Interviewer: A charged arginine sits on a helix of the target, close to a greasy patch of valines and leucine. The protein is a MoaD/ThiS family member from a Desulfurococcaceae archaeon, and the binder is a nanobody, numbered sequentially along its chain.

Target: MVRVIYAGALRELAGVAEDVLRLPGGEVGLGELLRRLVVLRPGLALAERVSPMIWVFVNGRQVLPTDSVRVRDGDTVLLMPPLYEGG

Starting nanobody: QVQLQESGGGLVQAGGSLRLSCAASGRGYIVPSMGWYRQAPGKERELVATINSEGFTLYADSVRGRFTIARDNAKNTVYLQMNSLNPEDTAVYYCNALAEDKYTKELTDYWGQGTQVTVSS

Structure prediction before any mutation:
């Protein structure tokens, strides 16, 4: 199973703290996964309003959100905004 | 436990239209997201369009304005209206559904067997 965790303001935008997905094909591109999560949790489309950048971690390692990054059964994907800066 | 049944593919001349449909059946699940992907020979499978149960949609740039995804929540059926087809749209089109177990809330990814769409020039 793949666990997706929404941190900070993303938790409120998603409406849930996490999603647990079973991927029978064994893996998925990170870019595709993120696009599918936005459809599943439309509030995530508003993430640009809370930050110009959303950090993505796979198993604790920060990665670029591209399809060259593979997400496999057993992986944890963390989505979080960087540190908030006041105005 | 969720089964996907696709229909509507076939051969069509450039400029023509096709309408694909896919029904999801099964008990103990809700289906928050459904969509269509396609795979042309020698290429990786790519997203075409997705829609959630509230009507939020996402389209690939290559099909925006030509394809329309719609959903009948009562039947758990998704439709893809494909207009202004060109030969580059030739591919096997796969139905996708993300199904949520009503008790565990875990999401499982389901795929249809695929339906061929061929656009002749």
């Amino acid at each position: 199973m793949v666990r997706v965790i929404y941190a900070g303001a993303l938790r409120e935008l998603a409406g849930v703290a996490e999603d647990v997905l079973r991927l029978p094909g064994g893996e998925v591109g990170l870019g595709e996964l993120l696009r599918r999560l936005v459809v599943l949790r439309p509030g995530l489309a508003l993430a640009e309003r809370v930050s110009p950048m959303i950090w993505v971690f796979v198993n604790g390692r920060q990665v670029l959100p591209t399809d060259s990054v593979r997400v496999r059964d057993g992986d944890t994907v963390l989505l979080m905004p960087p540190l908030y800066e006041g105005g | 436990q969720v089964q996907l049944q696709e229909s509507g593919g076939g051969l069509v001349q450039a400029g023509g239209s096709l309408r694909l449909s896919c029904a999801a059946s099964g008990r103990g699940y809700i289906v928050p997201s459904m969509g269509w992907y396609r795979q042309a020979p020698g290429k990786e499978r790519e997203l075409v369009a997705t829609i959630n149960s509230e009507g939020f949609t996402l389209y690939a740039d290559s099909v925006r304005g030509r394809f329309t995804i719609a959903r009948d929540n009562a039947k758990n059926t998704v439709y893809l209206q494909m207009n202004s087809l060109n030969p580059e749209d030739t591919a096997v089109y796969y139905c996708n559904a993300l199904a949520e177990d009503k008790y565990t809330k875990e999401l499982t990814d389901y795929w249809g067997q695929g339906t061929q769409v061929t656009v002749s020039s």

How do they meet?

Designer: That arginine, Arg36, forms a salt bridge with binder Asp109. The binder's CDR3 loop runs along the target strand from Asp19 to Arg22, while CDR1 and CDR2 cover the helix around target Val39 and Leu40. Every structure and outcome here is computed, with none measured in an experiment.

Interviewer: Each step alters the running best, initially the starting nanobody. What does the swap L107Y do?

Designer: It is expected to hurt badly. Binder Leu107, in CDR3, rests against target Asp19 and Leu21, and its backbone hydrogen-bonds to Val20 and Arg22. With tyrosine, no reliable binding arrangement emerges. The larger ring may disturb that backbone pairing.

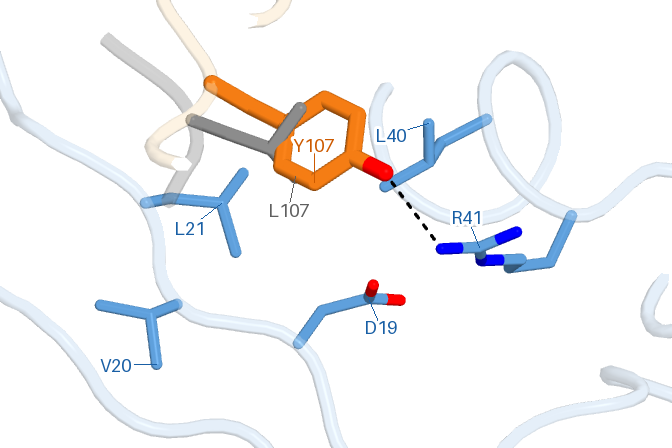
L107Y near target Asp19, Val20 and Leu21, with the old side chain gray, the new one orange and target residues blue. The close-ups each come from a single predicted structure, whose polar contacts are dashed; only those that persist from model to model count as bonds in the text.

Interviewer: And P32L+L107F+T108S?

Designer: That is predicted to be severely damaging. Binder Pro32, in CDR1, leans on target Leu40, and Thr108 on target Arg22. The variant has no dependable placement. Another ring at 107 is suspect, but the swaps cannot be separated.

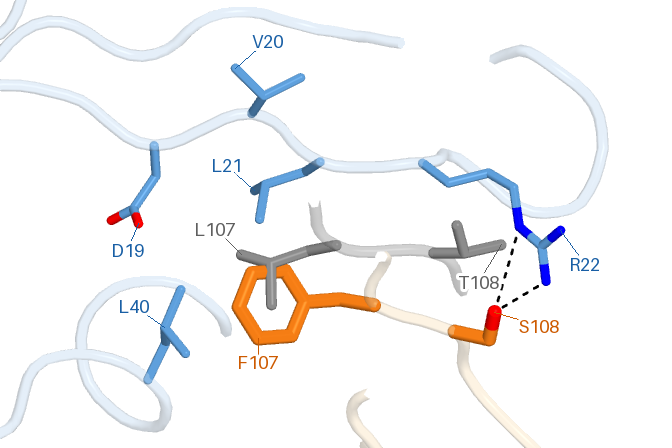
L107F and T108S beside target Leu21, Arg22 and Leu40.

Interviewer: How about N96E+L98W+L107E?

Designer: Heavy damage is predicted. In CDR3, Asn96 only grazes target Arg36, and Leu98 contacts target Leu40. Afterwards the binder's position is uncertain. Tryptophan may crowd the helix, or Glu107 may be repelled by target Asp19.

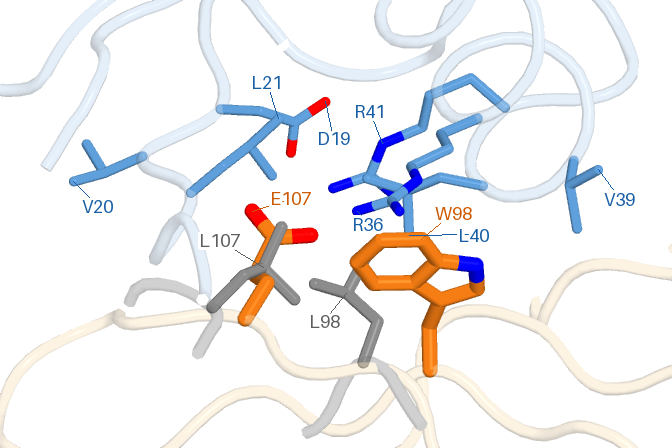
L107E and L98W near target Asp19, Arg36 and Leu40.

Interviewer: What about L98V+T108S?

Designer: The pair is expected to hurt greatly, and no clear complex forms. Each side chain loses a carbon, perhaps loosening the fit against target Leu40 and Arg22, though either swap could be responsible.

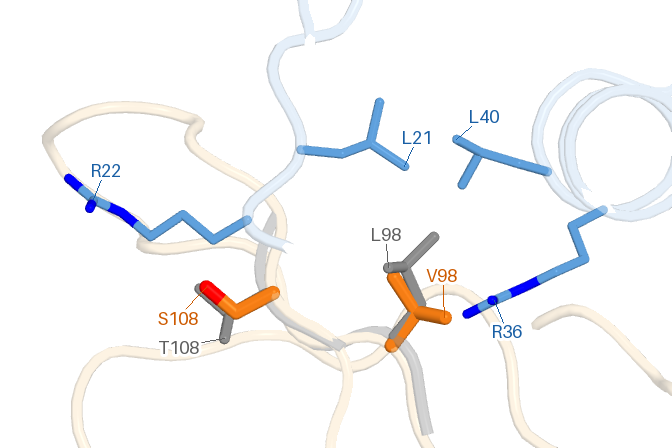
L98V and T108S, overlaid on the earlier pose, with target Arg22 and Leu40.

Interviewer: And L107Q+D109T?

Designer: They are predicted to be very damaging. Besides its salt bridge, binder Asp109 pairs its backbone with target Arg22. Threonine removes the charge, glutamine makes position 107 polar, and the docking becomes unreliable.

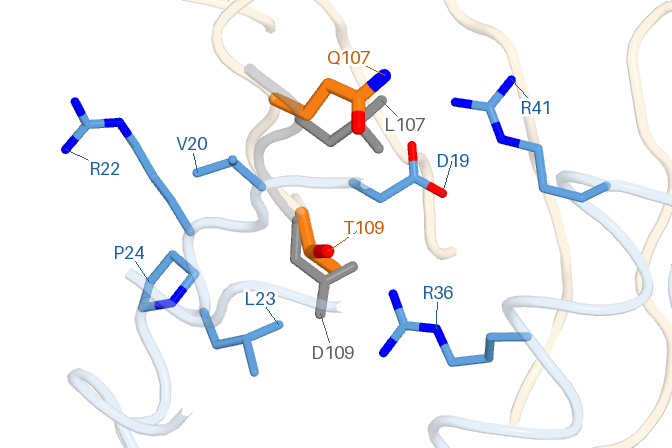
L107Q and D109T, overlaid on the earlier pose, with target Val20, Arg22 and Arg36.

Interviewer: What comes of L107H+T108I+D109N?

Designer: This too is expected to hurt badly, leaving no trustworthy structure. Asparagine resembles aspartate but cannot form a salt bridge with target Arg36. Its neighbors along the target strand change too, so charge is only one candidate.

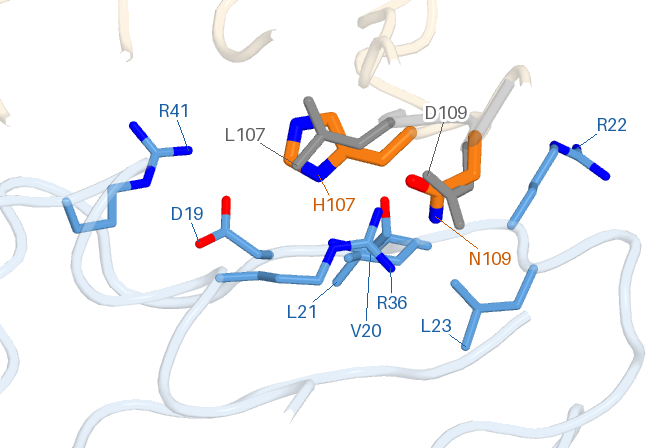
L107H and D109N, overlaid on the earlier pose, with target Leu21, Arg22 and Arg36.

Interviewer: And N96G+L107V?

Designer: The predicted damage is large, with the binder's placement unresolved. Valine may be too short to replace leucine against target Leu21, or glycine may make CDR3 too flexible.

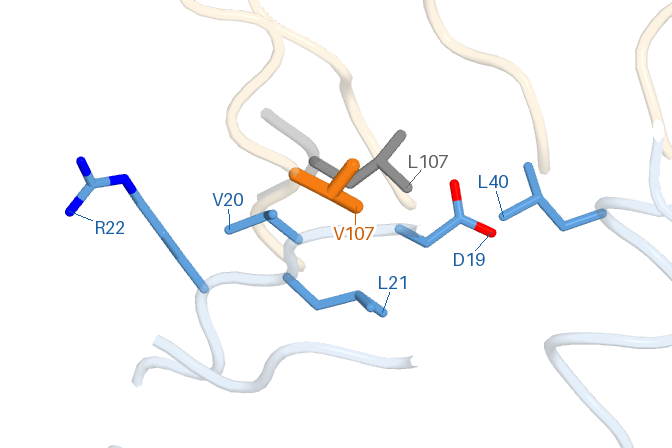
L107V, overlaid on the earlier pose, with target Asp19, Leu21 and Leu40.

Interviewer: What does E106I+L107I do?

Designer: It is expected to help, and becomes the running best. Binder Glu106 touches target Met1 and Val20 and forms a salt bridge with Arg22; Ile106 simply lies against Met1 and Arg22. Ile107 keeps the backbone bonds but trades target Asp19 and Leu21 for Leu40, which binder Leu98 releases. Binder Asp109 also reaches target Pro24. Isoleucine favors extended backbones, which may suit this pairing, though neither swap earns the credit alone.

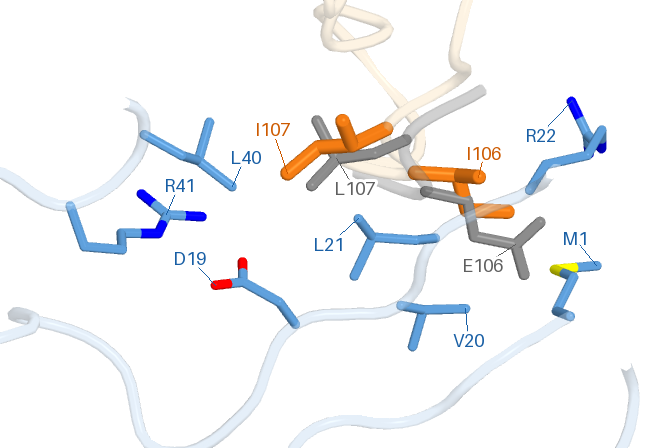
L107I and E106I among target Met1, Val20, Arg22 and Leu40.

Interviewer: From there, P32S+T50I+D109Q?

Designer: Those are predicted to be strongly damaging, and the binder shifts. Ser32 hardly reaches target Leu40, while Ile50, in CDR2, meets target Val39 as threonine does. Gln109 keeps the backbone bond, trades target Pro24 for Leu23, and offers Arg36 only a neutral hydrogen bond. Binder Ile106 loses target Arg22. The missing charge and proline contact may both matter.

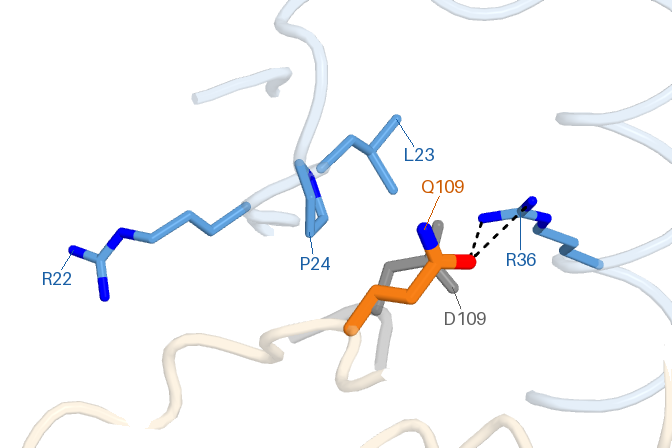
D109Q with target Arg22, Leu23, Pro24 and Arg36.

Interviewer: And S33Q?

Designer: This swap is predicted to be advantageous and joins the running best. Binder Ser33, in CDR1, just brushes target Val39. Glutamine settles against it and hydrogen-bonds to the backbone of Leu40, while binder Ile106 gains target Val20. The extra length probably brings a polar tip within reach of the helix.

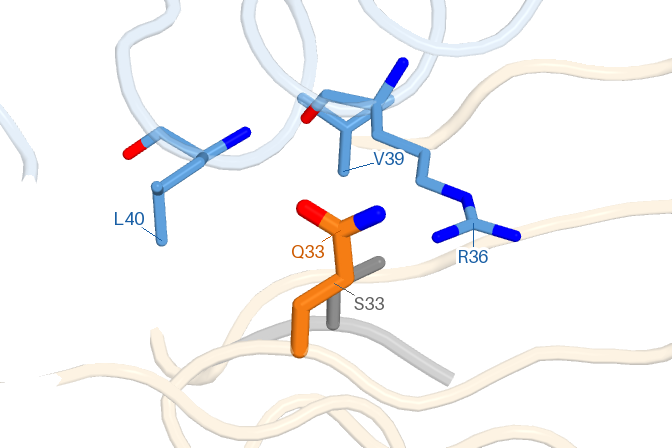
S33Q beside target Arg36, Val39 and Leu40.

Interviewer: What about Q33R+I51V+I107L?

Designer: Expect these to hurt badly. The binder finds no convincing placement. Arginine replaces glutamine's helix contacts with a positive charge near target Arg36, which may repel it. But binder Ile51, which skims target Val39, also shrinks, and position 107 reverts, so the cause is unclear.

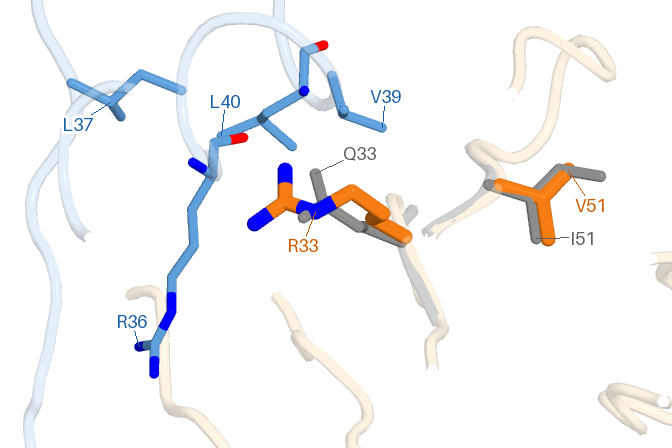
Q33R and I51V, overlaid on the earlier pose, with target Arg36, Val39 and Leu40.

Interviewer: And I51V+F56A+D109M?

Designer: They are predicted to be severely damaging, with no settled complex. Binder Phe56, in CDR2, covers target Val38, Val39 and Pro42, a hydrophobic patch probably too broad for alanine. Methionine also removes the charge facing target Arg36.

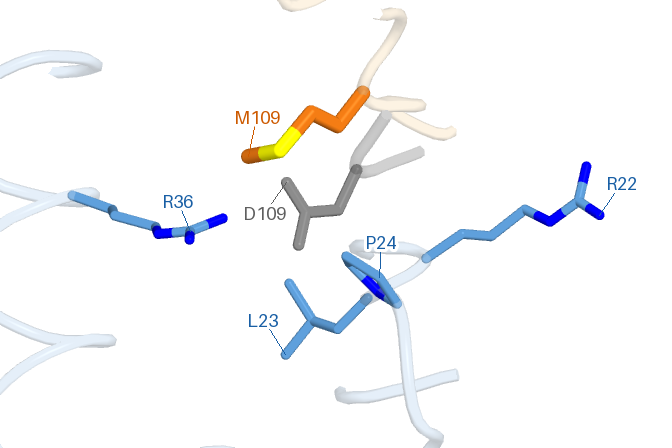
D109M near target Arg22, Pro24 and Arg36.

Interviewer: How does D109A fare?

Designer: It is expected to hurt greatly, and the docking turns uncertain. Alanine could still make the backbone bond to target Arg22, but not the salt bridge to Arg36. As a lone swap, it points to the acidic side chain itself.

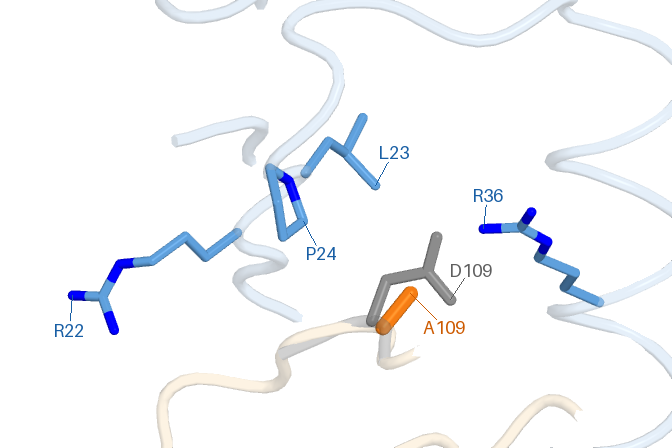
D109A, overlaid on the earlier pose, with target Arg22 and Arg36.

Interviewer: And Q33E+I107Y+D109T?

Designer: Large damage is predicted, again without a reliable structure. Glutamate cannot donate glutamine's hydrogen bond to the backbone of target Leu40. The tyrosine and the loss of acid at 109 each echo a damaging single swap.

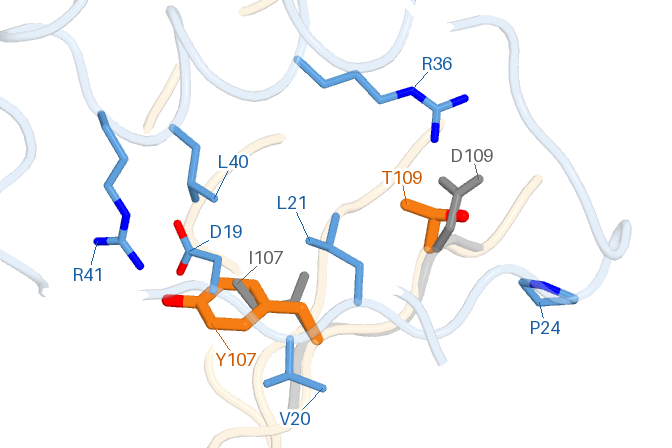
I107Y and D109T, overlaid on the earlier pose, with target Val20, Arg36 and Leu40.

Interviewer: What about T50P+K105R+D109E?

Designer: The set is expected to help, and becomes the running best. Glu109 keeps the salt bridge and backbone bond while lying against target Leu23 and Pro24. Pro50 retains target Val39. Binder Lys105 only grazes target Val20, and Arg105 makes no lasting contact.

Binder Gln33 moves its hydrogen bond from the backbone of target Leu40 to that of Arg36. Binder Asn96 and Leu47 also engage Arg36, while Ile106 releases target Val20. The closer enclosure of that arginine may explain the gain, but no swap is isolated.

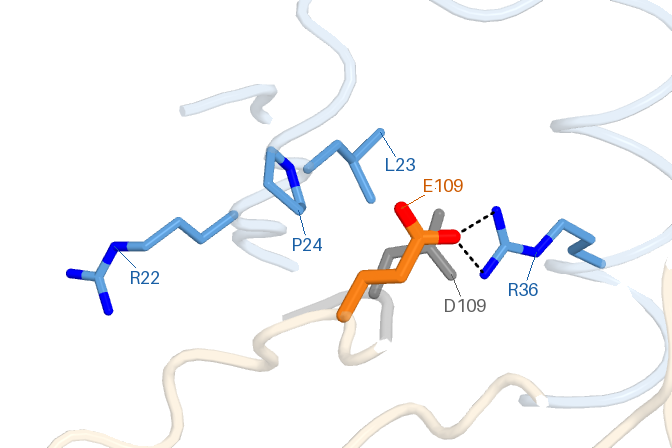
D109E with target Arg22, Leu23, Pro24 and Arg36.

Interviewer: And L58E+L98V+I106F?

Designer: That is predicted to be very damaging, leaving the binder's position in doubt. Binder Leu58, in CDR2, lies across target Arg35, Val38 and Val39, and glutamate may suit the valines poorly. Leu98, now grazing target Arg36, and Ile106, on target Met1, change too, so blame is uncertain.

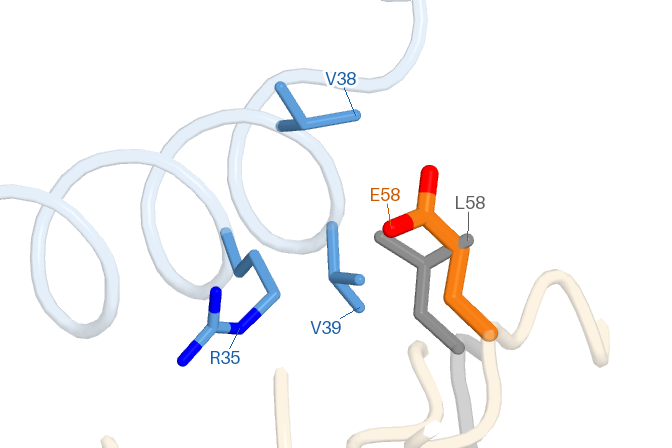
L58E, facing target Arg35, Val38 and Val39.

Interviewer: What does N52L do?

Designer: It is expected to hurt badly. Binder Asn52, in CDR2, touches target Val39 and hydrogen-bonds to its backbone. With leucine, no credible complex emerges. The side chains are similar in size, so the missing hydrogen bond is the likely reason.

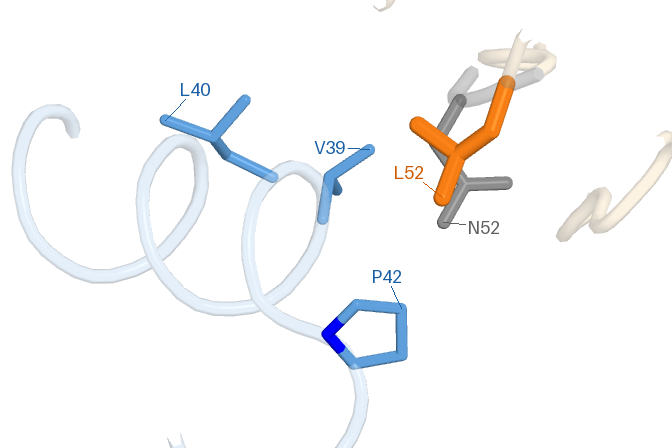
N52L near target Val39, Leu40 and Pro42.

Interviewer: Which design comes out best overall?

Designer: The one carrying S33Q+T50P+K105R+E106I+L107I+D109E. It is predicted to be far better than the start, with a confidently modelled interface.

Final nanobody: QVQLQESGGGLVQAGGSLRLSCAASGRGYIVPQMGWYRQAPGKERELVAPINSEGFTLYADSVRGRFTIARDNAKNTVYLQMNSLNPEDTAVYYCNALAEDKYTRIITEYWGQGTQVTVSS

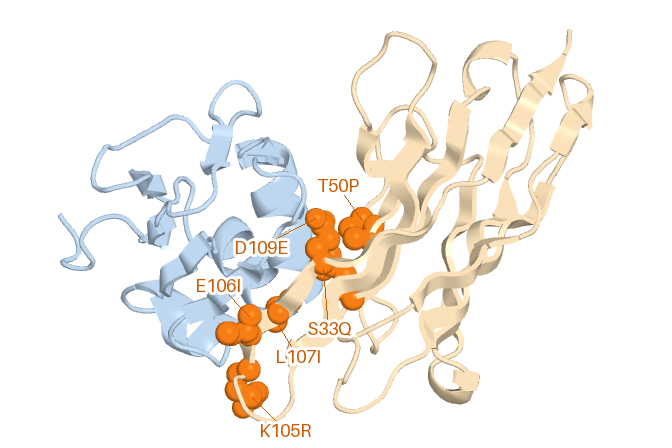
The final complex, with the target pale blue, the binder pale orange and side chains that differ from the start as orange spheres.

Interviewer: So what does this target want from a binder?

Designer: The predictions favor an acid at binder position 109 facing target Arg36, with Asn96 and framework Tyr37 and Leu47 around that arginine. Along the target strand, they favor backbone pairing through positions 107 and 109, with isoleucines at 106 and 107 and Thr108 against Arg22.

On the helix, they favor nonpolar cover from binder Pro32, Pro50, Phe56 and Leu58 over target Val38, Val39 and Leu40, plus the amides of Gln33 and Asn52 bonding to its backbone. The clearest things to avoid are tyrosine at 107, a hydrophobic replacement for Asn52, and loss of the negative charge at 109.